# Substitutions in a nanobody against a FimD/PapC C-terminal domain

The target comes from an Escherichia coli FimD/PapC C-terminal domain-containing protein.

Target sequence: VNVGNKAIITLIQKNGEPVQFGSVVTLDSENSINSSIVADQGQVYMSGLPEEDTLIAQWGEEASQKCKTNYKLQNKTAKFSELTLQCQ

Starting nanobody: QVQLVESGGGLVQAGGSLRLSCAASGFTISNYYGWWYRQAPGKEREWVAAISPSGEKTWYADSVKGRFTISRDNAKNTVYLQMNSLKPEDTAVYYCNVVRVLRGHRLKYYWGQGTQVTVSA

Structure prediction before any mutation:
């Protein structure tokens, strides 16, 4: 599942703050092992993305230490996208 | 007994270097991301660096890029932080943690207890 779309995604929490550095981002897809780490300013680089899925960002084990956001890539001819999403 | 233990901290002059180690026992870290973060008295925790399970990807906070290097030796079950060109503002307790991505997007964490780094002017 590693040859799909690529994106730089900026994740912003409900309170307006970026998702913190070091958060682990995964896809909600049942069989996905795709993951990455949030860098500064809520930015995460992801590759191997399906055209749409749910991202889950987690910075701990508690329910209050994670958020989710759906994405849908708009330009199907481009392999690289830049998105800003509210993660809730 | 499952443990994650940091070592290598100490007192060093500005401009100096330290190498921190984060050794796991009771479990194998080869499938875990490794992290270092730090916390100075009266300050919020600051994430410093992260490394992927294979060691092929690394991440750094802007405040340490070019000075700190995270690495790992999975055969020794250890994550490292090489800290060069240290500054007084790097003074903090440095913590290691590791996290594994499990089925169903669940995470399993282990946390260290920290090692003190003090950088004198």
């Amino acid at each position: 599942v590693n040859v799909g779309n690529k994106a730089i995604i900026t994740l912003i929490q409900k309170n307006g703050e970026p998702v913190q550095f070091g958060s682990v981002v995964t896809l909600d897809s049942e069989n996905s092992i795709n993951s990455s780490i949030v860098a500064d300013q809520g930015q995460v680089y992801m590759s191997g993305l399906p055209e749409e899925d749910t991202l889950i960002a987690q910075w701990g084990e508690e329910a209050s230490q994670k958020c989710k956001t759906n994405y849908k890539l708009q330009n199907k001819t481009a392999k690289f996208s830049e998105l800003t999403l509210q993660c809730q | 007994q499952v443990q994650l233990v940091e070592s290598g901290g100490g007192l060093v002059q500005a401009g100096g270097s330290l190498r921190l180690s984060c050794a796991a026992s009771g479990f194998t870290i080869s499938n875990y991301y490794g992290w270092w973060y730090r916390q100075a008295p009266g300050k919020e925790r600051e994430w410093v660096a992260a490394i992927s399970p294979s060691g092929e990807k690394t991440w750094y906070a802007d405040s340490v890029k070019g000075r700190f290097t995270i690495s790992r030796d999975n055969a020794k079950n250890t994550v490292y932080l090489q800290m060069n060109s240290l500054k007084p503002e790097d003074t903090a307790v440095y913590y290691c943690n590791v996290v594994r991505v499990l089925r169903g997007h669940r995470l399993k964490y282990y946390w260290g207890q920290g090692t003190q780094v003090t950088v004198s002017a």

The site consists mostly of strands, where target Val24 and Ile37 offer hydrophobic surface among polar neighbours such as Thr26, Ser35 and Gln58. The nanobody starts with Tyr33 and Trp35 of CDR1 and Trp59 of CDR2 around target Ile37. Its framework Trp47 meets target Phe21, while CDR3 reaches from target Asp28 to Glu61.

All structures and binding outcomes here are computed, and none is measured. Numbering runs sequentially along each chain, not by an antibody scheme, and residues belong to the nanobody unless marked as the target's.

## 1. Position 108

Lysine 108 to arginine changes a CDR3 residue that has no stable contact with the target. Computed binding is essentially unchanged, and the starting sequence remains the working design. Arginine finds no lasting partner either, which probably explains why exchanging these positive charges matters little.

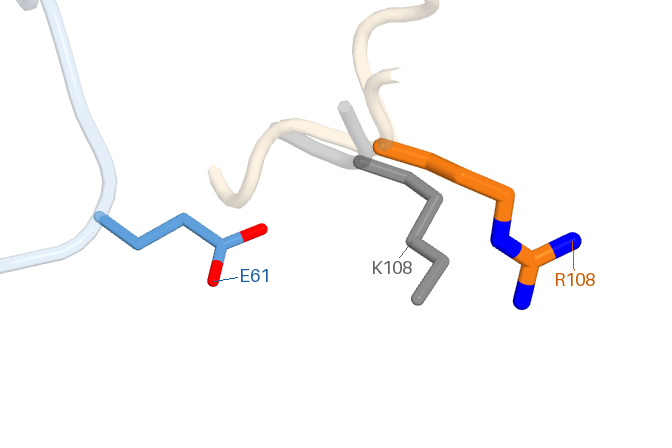
Lysine 108 to arginine near target Glu61, with the old side chain gray, the new one orange and the target blue. Here and below, any dashes link polar atoms that lie close in one sampled model; the description keeps to bonds found in a majority of the models.

## 2. Positions 59, 107 and 109

This variant combines tryptophan 59 to phenylalanine, leucine 107 to tyrosine and tyrosine 109 to arginine. Trp59 rests on target Ile37 and hydrogen-bonds to its backbone. In CDR3, Leu107 covers target Val24 and Gln58, while Tyr109 lies against target Gly60 and Glu61, bonding to the glycine backbone.

The predicted loss is large, and the variant is dropped. It has no reliable docked position. Removing two aromatic hydrogen-bond donors may contribute, but the substitutions cannot be separated.

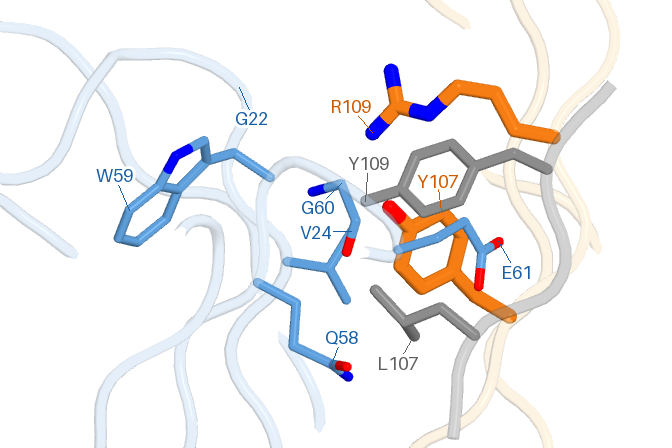
Leucine 107 to tyrosine and tyrosine 109 to arginine, with target Val24, Gln58, Gly60 and Glu61.

## 3. Position 103

Arginine 103 to glycine removes a long CDR3 side chain with no persistent target contact. Computed binding goes up, and this becomes the working design.

Gly103 only grazes the target loop from Ser29 to Ile33, but the neighbouring Gly104 backbone gains hydrogen bonds to target Thr26 and the backbones of target Ser29 and Ser32. Glycine's small size and flexibility probably let the two loops settle together. That appears to outweigh His105 leaving target Asp28 and Trp47 losing its bond to the target Phe21 backbone.

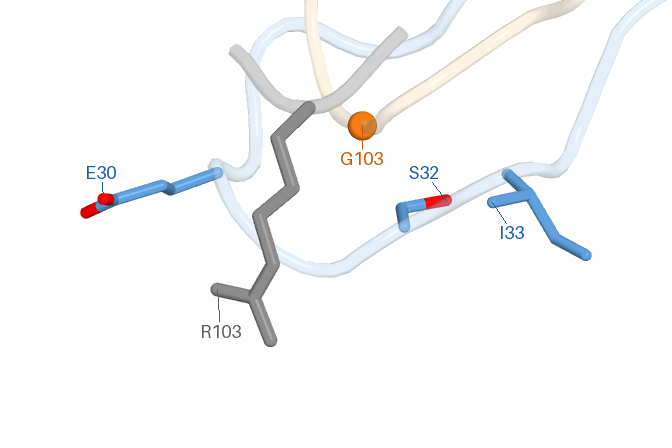
Arginine 103 to glycine beside target Glu30, Ser32 and Ile33.

## 4. Positions 101, 105 and 107

CDR3 takes valine 101 to leucine, histidine 105 to arginine and leucine 107 to alanine. Val101 touches target Thr26 and Ile33, and Leu107 target Val24 and Gln58. His105 sits on target Ile56, with its backbone bonded to target Gln58.

Computed binding goes down sharply, so the working design stays. No dependable bound structure emerges. Reshaping three packing residues at once may spoil the loop's fit against the strands.

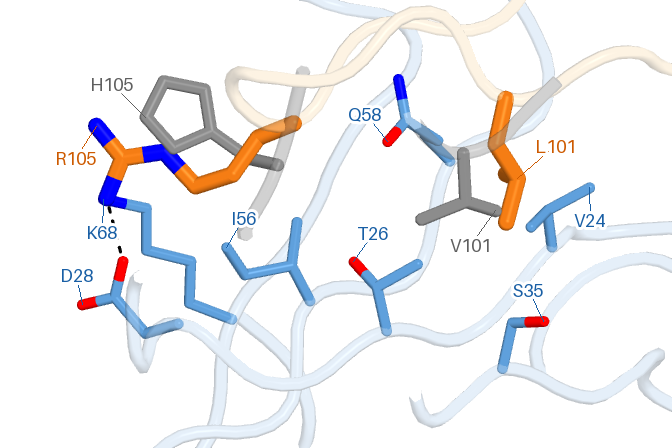
Histidine 105 to arginine and valine 101 to leucine, with target Thr26, Asp28, Ile56 and Gln58.

## 5. Positions 28, 57 and 109

The substitutions are threonine 28 to aspartate in CDR1, lysine 57 to arginine in CDR2 and tyrosine 109 to tryptophan. Thr28 has no stable contact, Lys57 brushes target Tyr45, and Tyr109 lies on target Gly60 and Glu61.

The result is a predicted gain, and all three carry forward. Arg57 hydrogen-bonds to target Ser36 and leans on target Tyr45. The larger ring of Trp109 spans target Gln58, Trp59, Gly60 and Glu61, while Asp28 remains unengaged. Either set of new contacts could account for the gain.

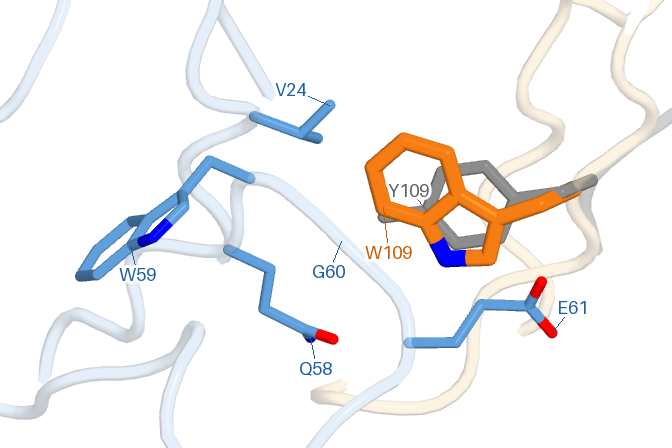
Tyrosine 109 to tryptophan, with target Gln58, Trp59, Gly60 and Glu61.

## 6. Positions 33, 103 and 106

Tyrosine 33 to glutamate accompanies glycine 103 to serine and arginine 106 to proline. Tyr33 contacts target Ser35 and Ile37, hydrogen-bonding to the serine's side chain and backbone. Gly103 skims the target loop, where Arg106 of CDR3 bonds to the target Glu30 backbone.

A large predicted loss rules the variant out, and its placement is uncertain. A charge beside hydrophobic target Ile37 and a stiffer CDR3 are both plausible causes.

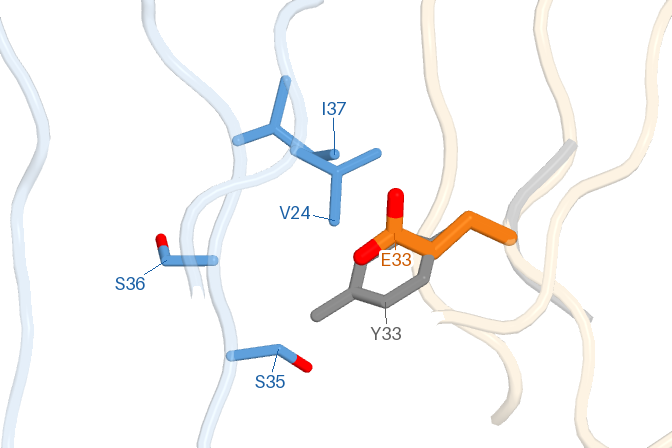
Tyrosine 33 to glutamate, overlaid on the earlier design's pose, with target Val24, Ser35 and Ile37.

## 7. Positions 33, 107 and 109

This variant carries tyrosine 33 to histidine, leucine 107 to isoleucine and tryptophan 109 to arginine. The old residues contact, respectively, target Ser35 and Ile37, target Val24 and Gln58, and target Gln58 through Glu61.

Computed binding goes far down, and nothing is kept. The complex cannot be modelled with confidence. Losing two broad aromatic surfaces may be responsible, though neither is tested alone here.

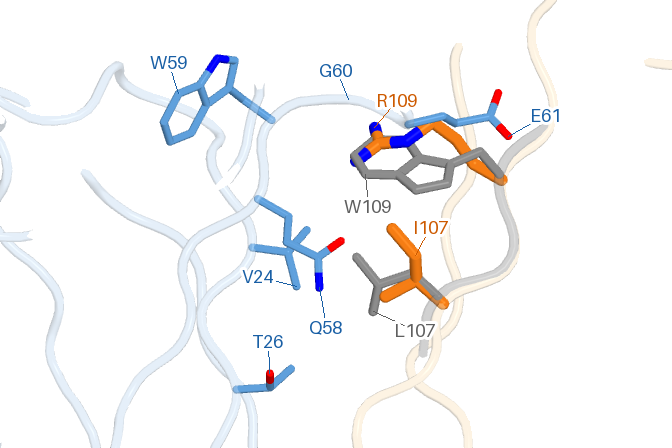
Tryptophan 109 to arginine and leucine 107 to isoleucine, overlaid on the earlier design's pose, with target Val24 and Gln58 through Glu61.

## 8. Position 32

Tyrosine 32 to histidine alters a CDR1 residue without a lasting target contact. Computed binding holds about level, and the working design keeps tyrosine. Histidine is equally unengaged, suggesting that this side chain contributes little to the interface.

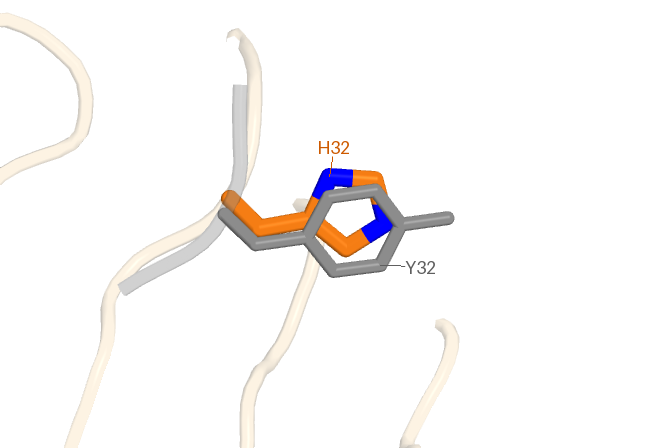
Tyrosine 32 to histidine, with no target residue near enough to draw.

## 9. Position 33

Tyrosine 33 to proline replaces the ring that contacts target Ile37 and hydrogen-bonds to target Ser35. This alone brings a large predicted loss and is discarded. No trustworthy pose results. Proline lacks both the aromatic surface and the hydroxyl, and its constrained backbone may also distort CDR1.

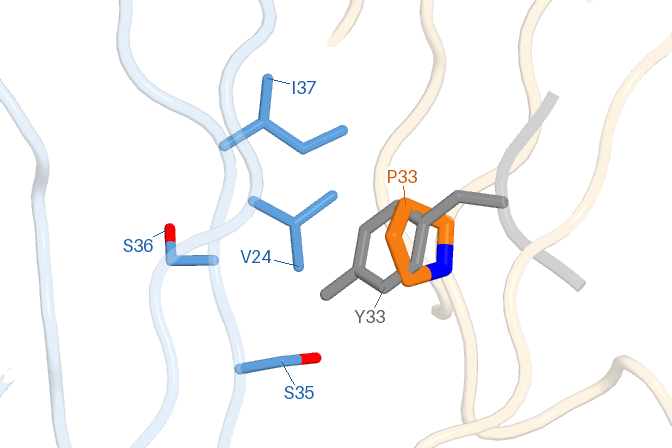
Tyrosine 33 to proline, with target Val24, Ser35, Ser36 and Ile37.

## 10. Position 99

Valine 99 to alanine trims a residue near the base of CDR3 that touches target Val24. Computed binding goes up strongly, making this the working design.

Ala99 itself has no stable target contact. Elsewhere, Trp47 gains packing against target Gln20 and Trp59, and framework Asp62 against target Asp40, while Arg106 loses its bond to target Glu30. The smaller side chain may let the framework seat more closely, although the contacts do not fully explain so large a gain.

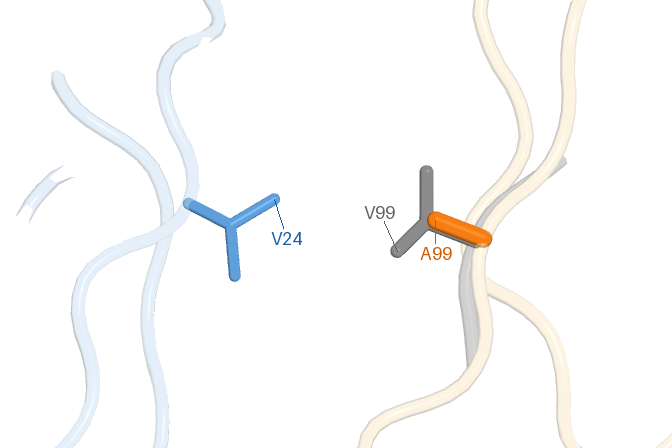
Valine 99 to alanine beside target Val24.

## 11. Position 33

Tyrosine 33 to serine keeps a hydroxyl but removes the ring lying on target Ser35 and Ile37. Computed binding goes down, so tyrosine stays. Ser33 scarcely reaches target Ile37 and makes no bond to target Ser35, presumably because it is too short. New packing of Ala50 on target Ile37 does not make up the difference.

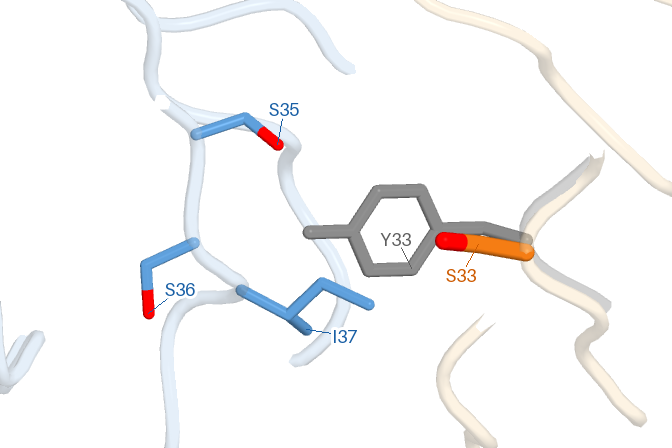
Tyrosine 33 to serine, with target Ser35, Ser36 and Ile37.

## 12. Positions 50, 103 and 107

Alanine 50 to valine in CDR2 joins glycine 103 to arginine and leucine 107 to tyrosine. Ala50 lightly touches target Ile37, Gly103 skims the target loop, and Leu107 covers target Val24 and Gln58.

The variant is set aside with a large predicted loss. Val50 now presses on target Ile37, Arg103 meets target Asn31, and Tyr107 adds a hydrogen bond to target Thr26. Trp47 also gains hydrogen bonds, but nanobody Trp59 loses its bond to target Ile37 and its contact with target Ala39. The added bulk may shift the interface, creating contacts at the expense of more valuable ones.

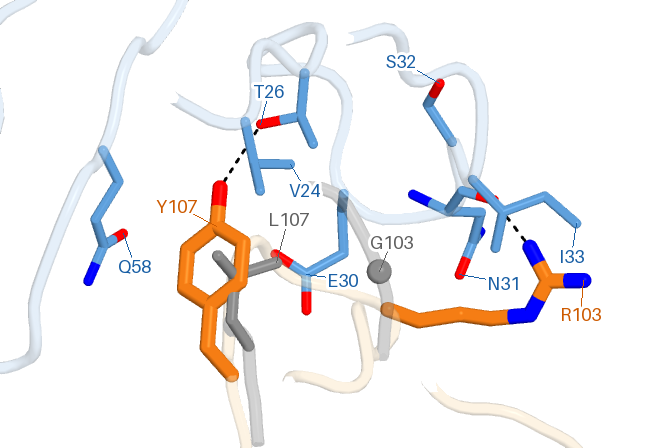
Leucine 107 to tyrosine and glycine 103 to arginine, with target Val24, Thr26, Asn31 and Gln58.

## 13. Position 59

Tryptophan 59 to aspartate replaces a ring that covers target Phe21, Ile37 and Ala39 and bonds to the isoleucine's backbone. Computed binding goes down steeply, and tryptophan is retained. The variant docks in no reliable orientation. A short, charged side chain probably suits this hydrophobic patch poorly, and it cannot donate the same hydrogen bond.

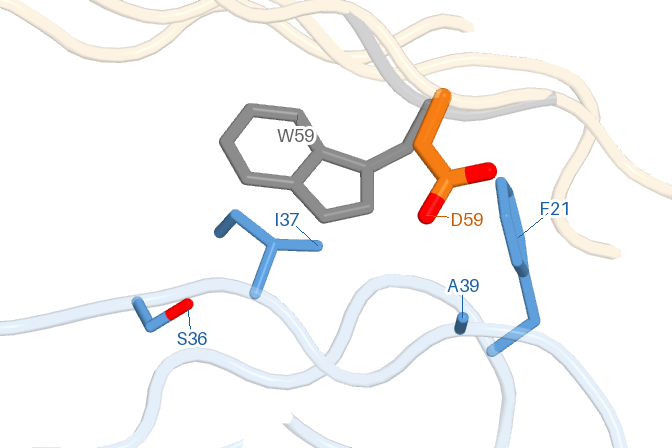
Tryptophan 59 to aspartate, overlaid on the earlier design's pose, with target Phe21, Ile37 and Ala39.

## 14. Position 33

Tyrosine 33 to leucine puts an aliphatic side chain where the ring meets target Ser35 and Ile37. A predicted loss follows, leaving the working design as it is. Leu33 fits against target Val24 and Ile37 but cannot hydrogen-bond to target Ser35, and contacts elsewhere with target Gln20 and Ala39 lapse. Together with the serine variant, this suggests that the position needs both bulk and a far-reaching polar group.

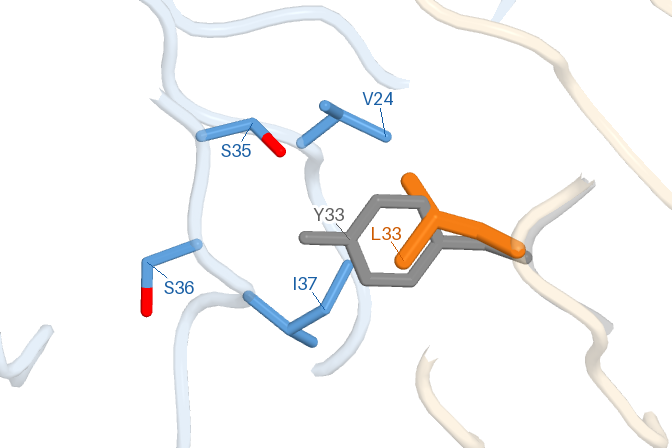
Tyrosine 33 to leucine, with target Val24, Ser35 and Ile37.

## 15. Position 107

Leucine 107 to glutamine makes the side chain over target Val24 and Gln58 polar. The predicted loss is large, and leucine stays. Gln107 touches the same two residues, but the His105 backbone loses its bond to target Gln58. In the framework, Ala61 leaves target Phe21 and Trp111 leaves target Gly60. Burying an amide against valine is probably costly and may unsettle CDR3.

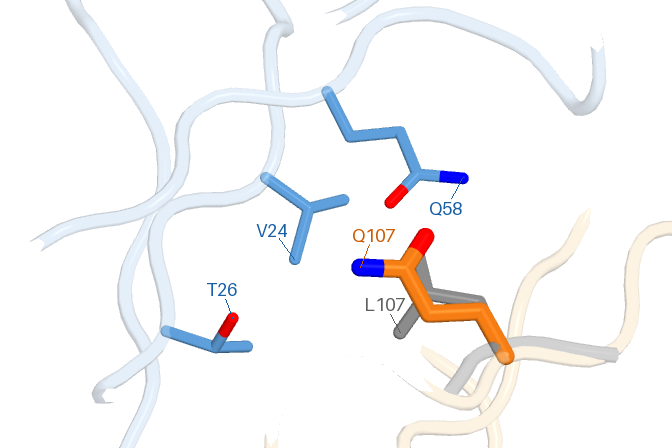
Leucine 107 to glutamine, with target Val24, Thr26 and Gln58.

## 16. Positions 104, 106 and 107

The substitutions are glycine 104 to alanine, arginine 106 to alanine and leucine 107 to methionine. The Gly104 backbone bonds to target Thr26, Ser29 and Ser32, Arg106 brushes target Glu30, and Leu107 rests on target Val24 and Gln58.

Computed binding goes down, and none is adopted. Ala104 keeps the bond to target Thr26 and touches target Asp28, but loses both serine bonds. Ala106 has no stable contact, Met107 keeps leucine's partners, and His105 loses its bond to target Gln58. A disturbed loop backbone is a plausible cause, though no substitution is isolated.

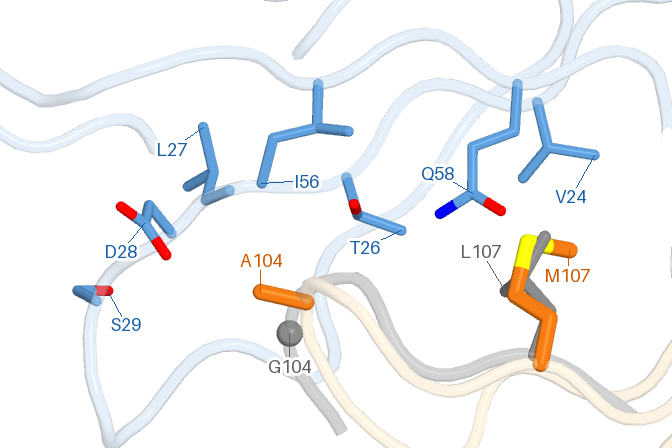
Glycine 104 to alanine and leucine 107 to methionine, with target Val24, Thr26, Asp28, Ser29 and Gln58.

## 17. Position 59

Tryptophan 59 to leucine places a smaller hydrophobic residue where the ring contacts target Phe21, Ile37 and Ala39. It gives a large predicted loss and is not kept. Leu59 touches all three but lacks the hydrogen bond to the target Ile37 backbone. Trp35 and Trp47 also lose packing, and a new salt bridge from Lys65 to target Asp40 does not compensate. Hydrophobicity alone appears insufficient here.

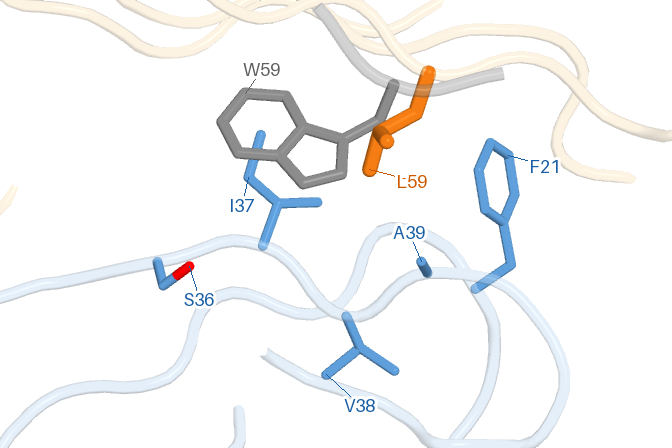
Tryptophan 59 to leucine, with target Phe21, Ile37 and Ala39.

## 18. Positions 103, 104 and 107

Glycine 103 to phenylalanine, glycine 104 to glutamine and leucine 107 to phenylalanine all add bulk to CDR3. The glycines lie along target Ser29 to Ile33, and Leu107 on target Val24 and Gln58.

Computed binding goes down sharply, so the working design stands. Phe103 contacts target Asn31 and Ile33, and Phe107 keeps leucine's partners. Gln104, however, only grazes target Glu30 and makes none of glycine's backbone bonds, while Trp47 and Ala61 lose packing. The larger residues may together hold the two loop backbones apart.

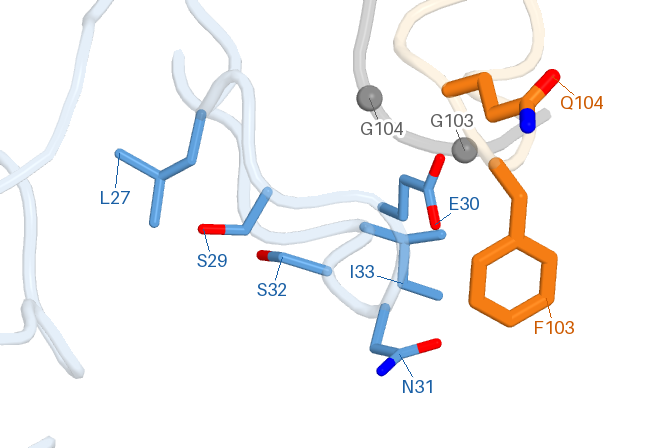
Glycine 104 to glutamine and glycine 103 to phenylalanine, with target Ser29 through Ile33.

## The resulting design

The best design is variant 10, with a large predicted gain over the start and a confidently modelled interface. It carries threonine 28 to aspartate, lysine 57 to arginine, valine 99 to alanine, arginine 103 to glycine and tyrosine 109 to tryptophan.

Final nanobody: QVQLVESGGGLVQAGGSLRLSCAASGFDISNYYGWWYRQAPGKEREWVAAISPSGERTWYADSVKGRFTISRDNAKNTVYLQMNSLKPEDTAVYYCNVARVLGGHRLKWYWGQGTQVTVSA

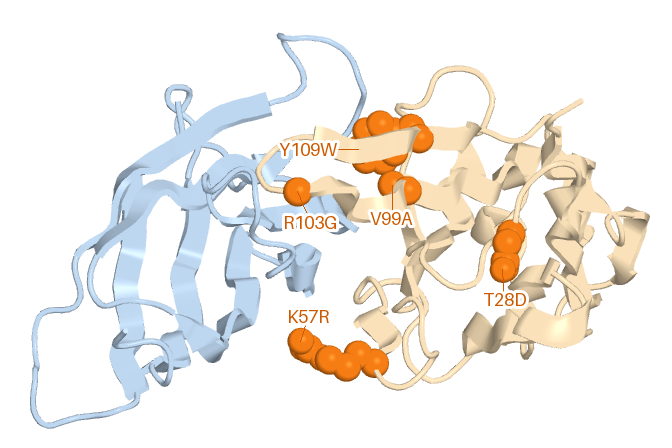
The whole final complex, with the target pale blue, the nanobody pale orange and side chains that differ from the start as orange spheres.

## What this target wants from a binder

Around target Phe21, Ser35 and Ile37, the predictions favor aromatic residues that both pack and hydrogen-bond: tyrosine at 33 and tryptophan at 59, supported by the unvaried Trp35 and Trp47. Over target Val24 and Gln58 they favor leucine at 107, although only glutamine is tested there alone. Arginine at 57 and tryptophan at 109 are favored as part of one combined change, reaching target Ser36 and target Gln58 through Glu61.

Elsewhere, the predictions favor small residues. Alanine at 99 seems to let the nanobody seat closely, and glycines at 103 and 104 seem to let CDR3 bond backbone to backbone with target Ser29 and Ser32. The substitutions tried at 32 and 108 make little difference.

The computed results argue against removing the rings at 33 and 59, placing a polar amide at 107, or crowding the tip of CDR3, even where a larger side chain adds contacts of its own.